# Designing a minibinder against a PPOX class F420-dependent oxidoreductase

The target is a PPOX class F420-dependent oxidoreductase from Nitrososphaerota.

Target sequence: MVMDSDSLAILEKYKYINLETYKKNGQAVQTPVWFMISDNTILVQTMNTTGKIKRIRNNQKIRIMPCGIRGEPKGEWIEGTAKLADDAKIQEIARLRVKKYGFKAKMLGMFMKKENLAGIIIQI

Starting binder: SLTEEQKASVIYLAKRLSPEKVFELYQDLEKIAKKRKANADDDDDDDDDGYYEEDGELLFYRTFLKALKKLLSQ

A model of the two together, with the target as the first chain:
């Protein structure tokens, strides 16, 4: 059995998590994502036009699991809750993403419209 | 069209990727497109239309390859 602080330490060793969110009908949707850890939370940057943002607005319950690039399981599912970041937090999340993923995140950011950026804050 | 910064970043990355890695990315993108199409739904009356869920590393590679194709077609 793993406590929340132990779970965060384990997750720091991984590059990707599979983020599971739920439709109104209960159907699970899983998306491998980049993530960062700061202040005992898990942070994800995405676009506000994605379905995961709509699903989180409707249902804040989520699960995460460390995974490979295509979602291959690399650990156990961890239950948590998600909420959406405000504008100031989105900027911090963007900075942290470049810190962790380097040039890949910098390049991808050049193709994302700033007005469409969203941030997800996950507590486990 | 791509901005000059976008072009420079794509060229920079293209010089660092191996042909084998580029081929893997192409194959991965085709597999994901097929899986996304198979899982896509407009299946109920809620506002959830997020059937396309590529993000993170795969979105990076898809974005890169799409931009590279655009550069090479000029």

All structures and binding changes described here are computed predictions, not laboratory measurements.

Round 1. The D44N variant is predicted to bind the target about as well as the starting design. Asp44, in the binder's long acidic loop, hydrogen-bonds to target Asn25, whereas the similarly shaped but neutral asparagine finds no lasting partner. That bond appears dispensable, and the starting sequence remains the working design.

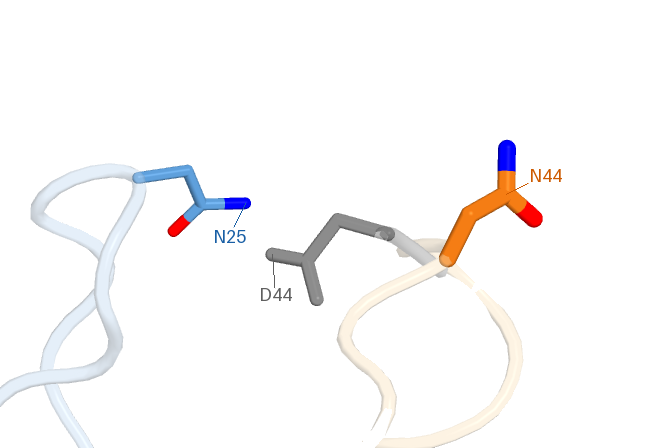
D44N beside target Asn25, with the old side chain in gray, the new one in orange and the target in blue. In every panel, a dashed line is a polar contact in that particular model; some don't hold up in repeat predictions, and the text doesn't count them.

Round 2. In this binder, V22I boosts predicted binding. Neither valine nor isoleucine at this helix 2 position makes steady contact with the target. Elsewhere, binder Leu13 now packs against target Met107 and binder Ile32 against target Arg70, while binder Leu2 leaves target Phe111. The extra methyl group may adjust how the binder's helices sit together, though the contacts do not establish a cause. V22I enters the working design.

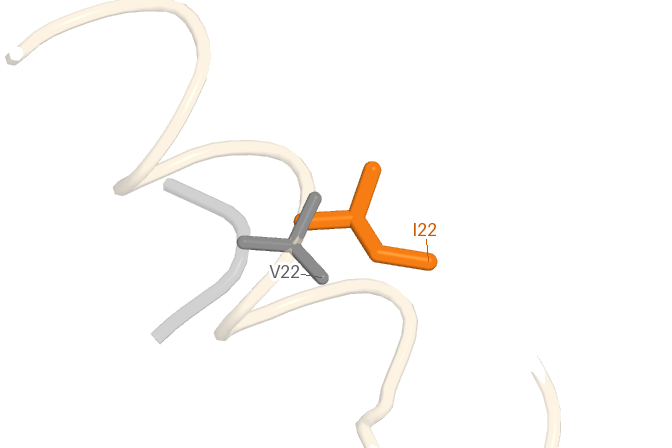
The V22I swap, with no target residue near enough to be drawn.

Round 3. Set against the working design, the F64L variant is inferior in modelled binding. Leucine still reaches target Met107 from helix 3, but neighbouring binder residues lose packing, Glu57 with target Lys104 and Phe60 with target Leu108. Aromatic rings pair well with methionine, and the larger side chain may also help seat this helix. Phe64 stays.

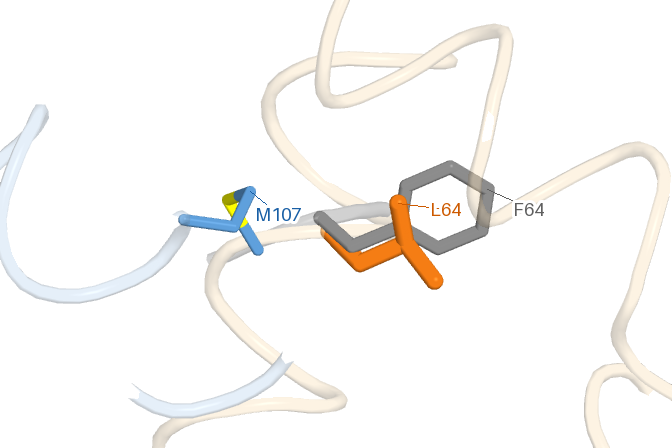
F64L next to target Met107.

Round 4. The T63A variant is expected to bind the target less well. Binder Thr63, also on helix 3, rests against Leu108 and Phe111 on a hydrophobic target helix. Alanine only grazes Leu108 and no longer reaches Phe111, so it probably leaves a gap. The threonine is kept.

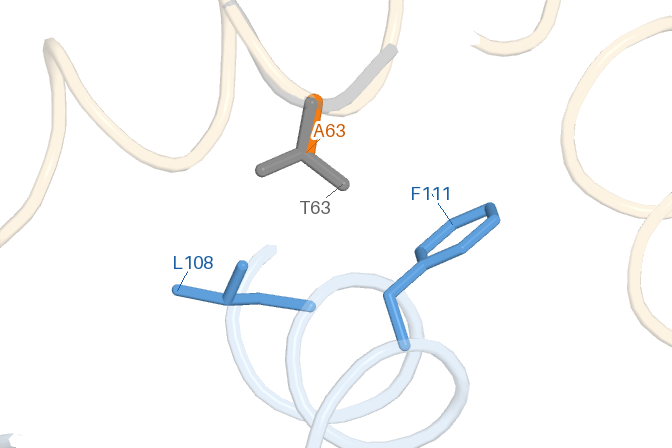
T63A with target Leu108 and Phe111.

Round 5. Y12K does not appreciably alter predicted binding. Tyr12 on the binder's first helix lies against target Phe103, and lysine does the same, presumably through the hydrocarbon part of its side chain. Binder Ser9 also picks up Phe103. An aromatic ring seems unnecessary here, but with no gain the swap is not adopted.

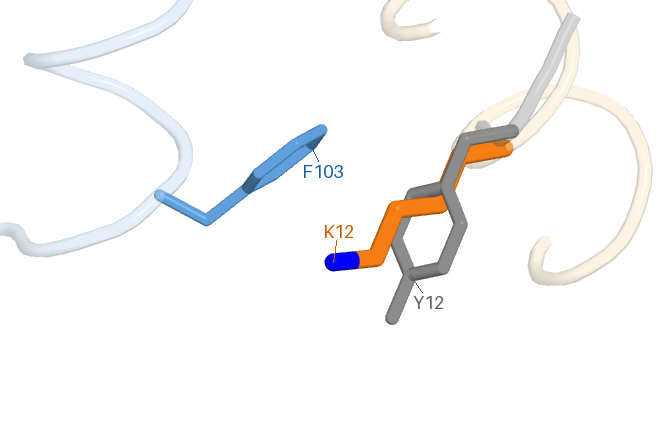
Y12K against target Phe103.

Round 6. The E57Y variant falls short of the working design in computed binding. Near the start of binder helix 3, Glu57 hydrogen-bonds to target Tyr16 and Trp34, forms a salt bridge with Lys104, and packs against all of these as well as Ile69. Tyrosine retains only the Ile69 contact, and binder Tyr61 loses its own hydrogen bond to Lys104. A carboxylate suits this cluster of donors and positive charge in a way that a bulky neutral ring apparently cannot. Glu57 stays.

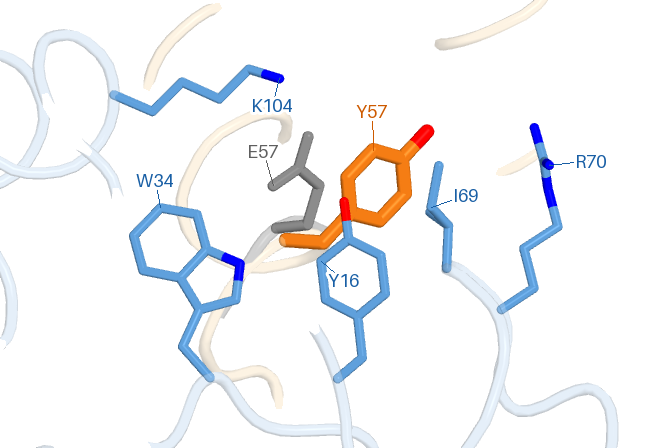
E57Y among target Tyr16, Trp34, Ile69, Arg70 and Lys104.

Round 7. The S9A variant binds about as well as the working design in the prediction. Serine and alanine at this helix 1 position both pack against target Met107 and Met110, a nonpolar surface with little evident use for a hydroxyl. Farther away, binder Glu53 loses a hydrogen bond to the backbone of target Gly51 without apparent cost. The swap is not carried forward.

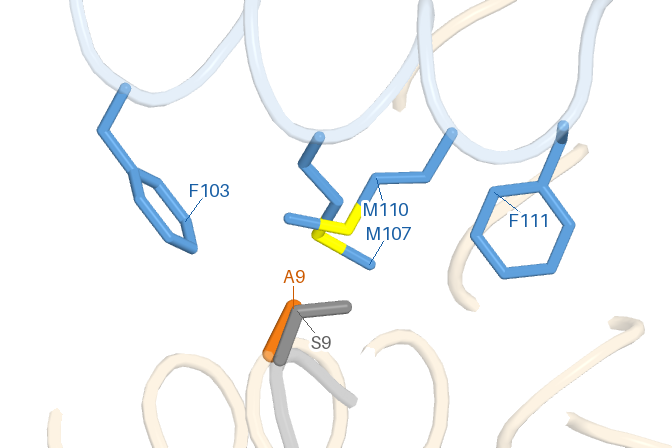
S9A with target Phe103, Met107, Met110 and Phe111.

Round 8. D55G reduces predicted binding. Asp55, in the binder loop just before helix 3, hydrogen-bonds to target Thr46, forms a salt bridge with Lys52 and packs against Val33. Glycine merely brushes this surface. Losing the polar interactions is the likely cost, and glycine's flexibility may also loosen the loop. Asp55 is retained.

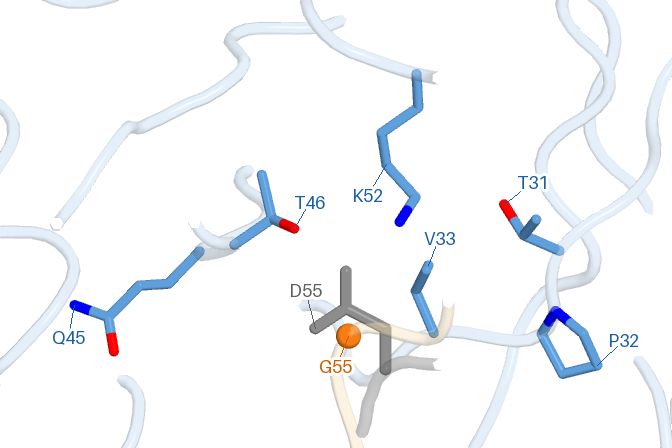
D55G near target Thr31, Pro32, Val33, Gln45, Thr46 and Lys52.

Round 9. Compared with the working design, the L58I variant is indistinguishable in modelled binding. Both isomers pack against target Ile69 from binder helix 3. This contact seems indifferent to where the side chain branches, and the working design keeps its leucine.

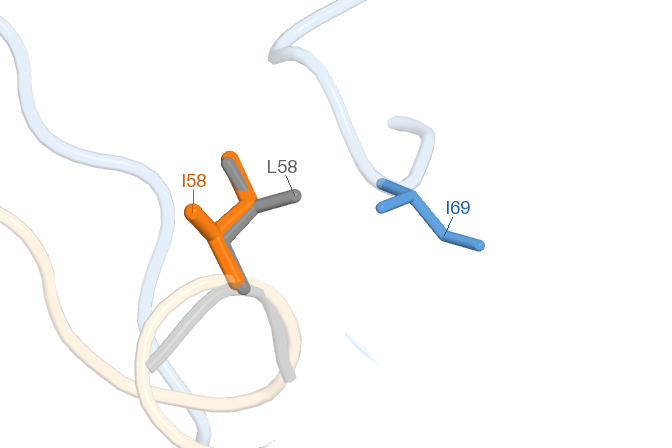
L58I beside target Ile69.

Round 10. The R36F variant is predicted to bind the target better. Arg36 on binder helix 2 has no stable target contact, whereas phenylalanine packs against target Gln30, Pro32 and Arg70. A flat ring suits both proline and arginine, and the swap also removes a positive charge near Arg70, so both effects may contribute.

The adjoining stretch of binder shifts as well. Ala40 gains a backbone hydrogen bond to target Lys23 and packs on Val29, and binder Asp48 forms a salt bridge with target Lys54, although binder Glu53 loses its bridge to target Arg55 and binder Leu13 eases off target Met107. The working design now carries V22I+R36F.

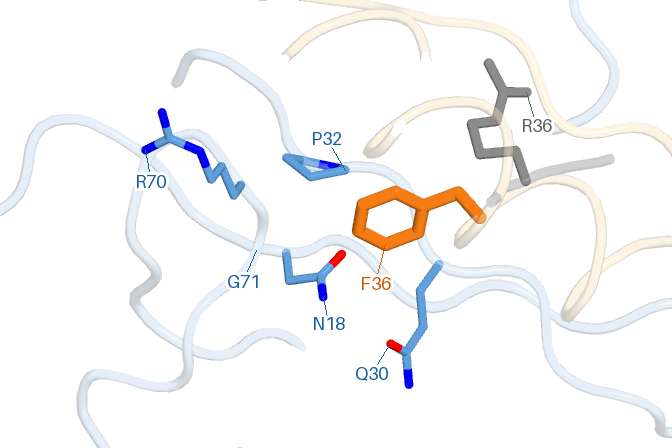
R36F with target Asn18, Gln30, Pro32, Arg70 and Gly71.

Round 11. Tried again with Phe36 in place, S9A leaves predicted binding essentially unchanged. Alanine preserves the packing against target Met107 and Met110, and binder Leu13 regains Met107. As in round 7, either small residue seems to serve, and Ser9 remains.

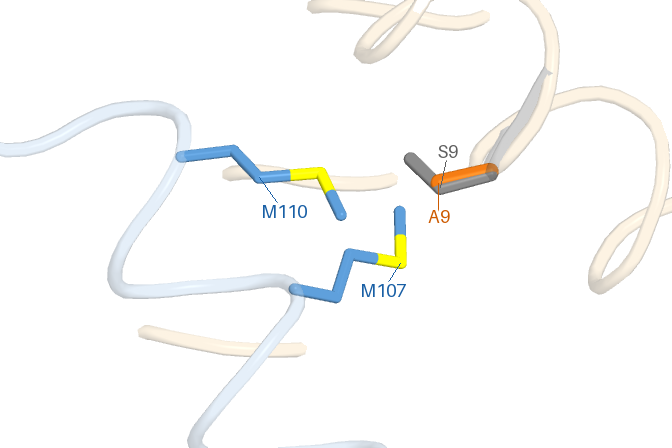
S9A against target Met107 and Met110.

Round 12. Next to the working design, the L13V variant is inferior in computed binding. Leu13 on binder helix 1 only skims target Met107, while the shorter valine packs against both Met107 and Phe103. The rest of the helix trades contacts: binder Glu5 and Ser9 leave target Met110, and binder Val10 moves from target Met107 to Phe111. Valine, a poorer helix former, may seat this helix less favorably, but its own contacts do not explain the loss. Leu13 stays.

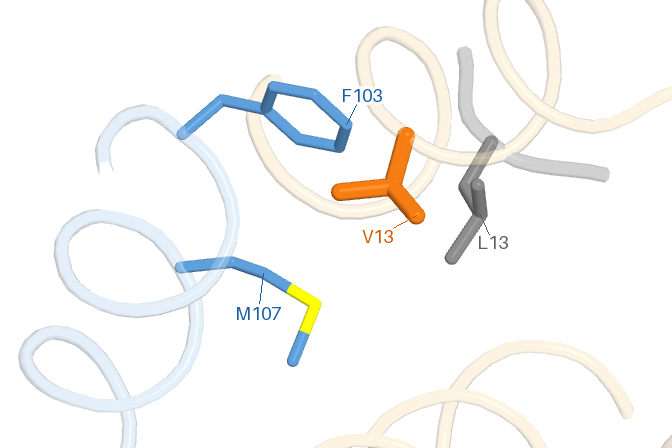
L13V with target Phe103 and Met107.

Round 13. The T63I variant is expected to bind more weakly. Isoleucine packs against target Leu108 and Phe111 just as threonine does, but over on helix 2, binder Phe36 loses target Gln30, Pro32 and Arg70. The added bulk may tilt the binder away from that patch. Since alanine also fares worse, threonine's intermediate size, or possibly its hydroxyl, looks best suited, and it is kept.

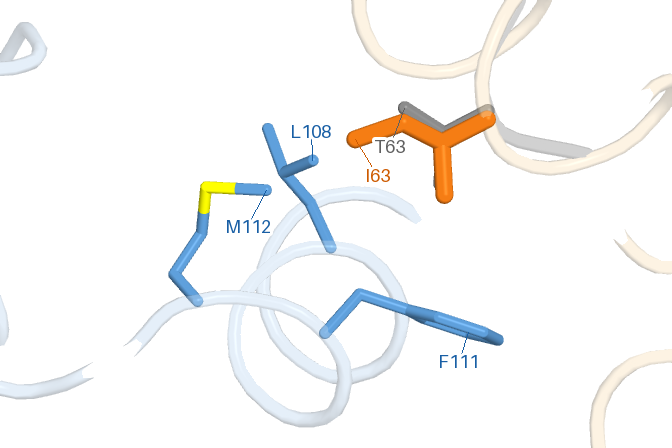
T63I near target Leu108, Phe111 and Met112.

Round 14. Q6D sharply reduces predicted binding. From binder helix 1, Gln6 hydrogen-bonds to the backbone of target Met110 and packs against Phe111. Aspartate touches Met110 but makes neither of those interactions, and binder Phe36 slips off target Gln30 and Pro32. Shorter and lacking an amide donor, it probably cannot replace the backbone bond, and it brings a charge to a nonpolar surface. Gln6 is retained.

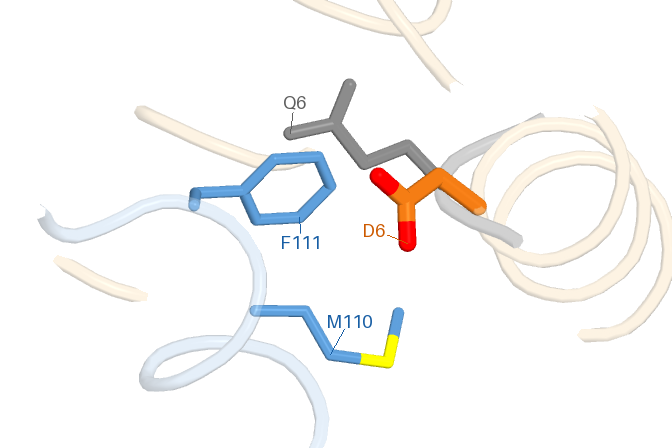
Q6D beside target Met110 and Phe111.

Round 15. Against the working design, the E57L variant is far inferior in modelled binding. No reliable bound arrangement emerges, so its contacts cannot be read. Leucine has no means of reproducing glutamate's hydrogen bonds to target Tyr16 and Trp34 or its salt bridge to Lys104. Together with the tyrosine result, this suggests that the site needs the polar interactions and that packing alone will not do. Glu57 stays.

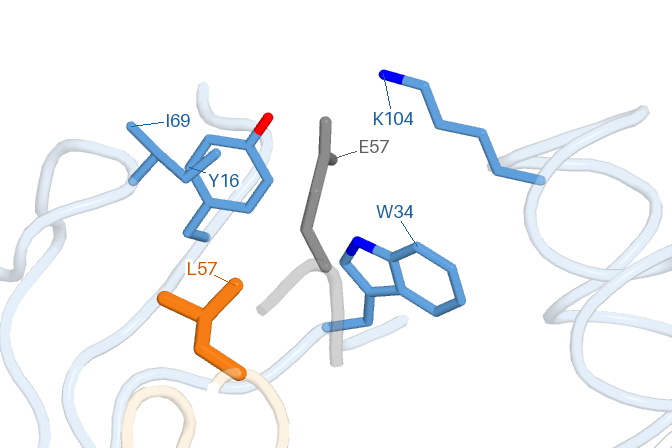
E57L, laid onto the earlier design's pose, with target Tyr16, Trp34, Ile69 and Lys104.

Round 16. The F60R variant is predicted to bind much worse. Phe60 on binder helix 3 nestles among target Trp34, Met107, Leu108 and the side chain of Lys104. With arginine, the placement of the binder becomes too uncertain to interpret. Putting a positive charge into a largely hydrophobic pocket, beside a lysine, is the likely problem. Phe60 is kept.

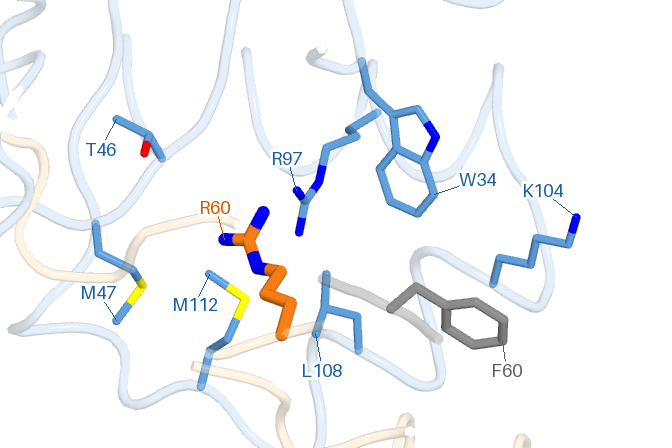
F60R, superposed on the earlier design's pose, with target Trp34, Thr46, Met47, Arg97, Lys104, Leu108 and Met112.

Round 17. In this binder, I32A lowers predicted binding. Ile32 on helix 2 packs against target Arg70, while alanine holds no steady contact. One turn along, binder Phe36 loses target Gln30 and Arg70, and binder Ala40 loses its backbone bond to target Lys23. Ile32 and Phe36 seem to work as a pair around the arginine, and the isoleucine remains.

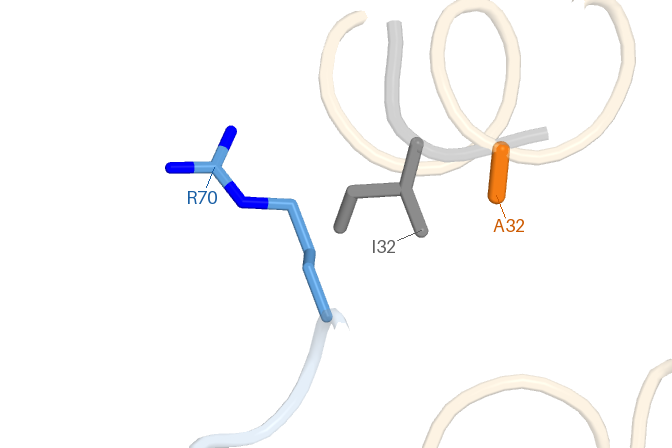
I32A next to target Arg70.

Round 18. Set beside the working design, the Q6L variant is much poorer in computed binding. It yields no dependable model of the complex. Leucine might seem a match for target Met110 and Phe111, but its side chain cannot hydrogen-bond to the Met110 backbone. Aspartate and leucine differ greatly yet both cost heavily, which points to glutamine's amide and reach as the features that matter. Gln6 stays.

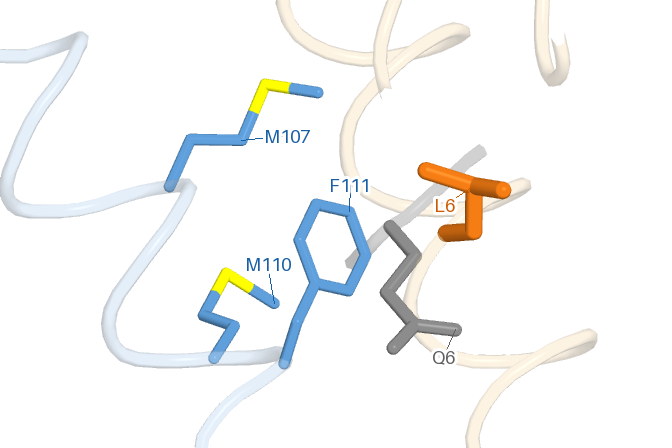
Q6L, placed among target Met107, Met110 and Phe111.

The best design of the run is V22I+R36F. It is predicted to bind far better than the starting design, and its interface is modelled with confidence.

Final binder: SLTEEQKASVIYLAKRLSPEKIFELYQDLEKIAKKFKANADDDDDDDDDGYYEEDGELLFYRTFLKALKKLLSQ

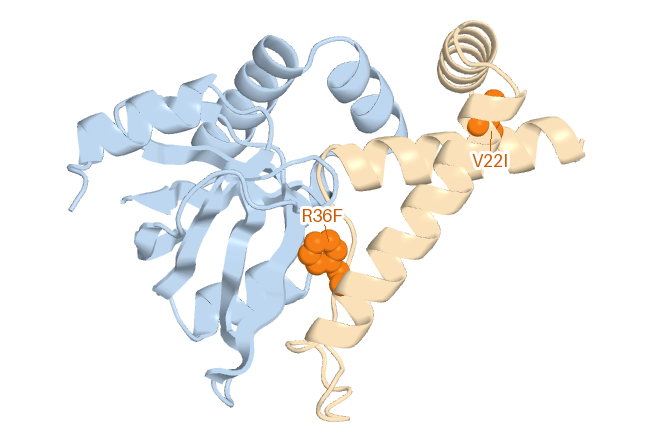
The whole final complex, with the target in pale blue, the binder in pale orange and the side chains changed from the start as orange spheres.

For this target, the predictions favor hydrophobic packing anchored by well-placed polar groups. The most sensitive binder positions tested are 6, 57 and 60. Position 57 wants a glutamate to engage target Tyr16, Trp34 and Lys104, position 60 a phenylalanine in the pocket between target Trp34 and Leu108, and position 6 a glutamine that reaches the backbone of target Met110.

Around these, the models prefer binder Phe64 on target Met107, binder Thr63 against target Leu108 and Phe111, and binder Asp55 at target Thr46 and Lys52. On helix 2 they favor isoleucine at 32 and phenylalanine at 36, covering target Arg70 and Pro32. Isoleucine at binder position 22 and leucine at 13 are each preferred to valine, despite little or no direct contact. Binder positions 9, 12, 44 and 58 tolerate the swaps tried.

The predictions argue against replacing the polar anchors with hydrophobic residues, putting a charge at position 6 or 60, trimming the side chains at 32, 55 or 64, and making position 63 either smaller or bulkier.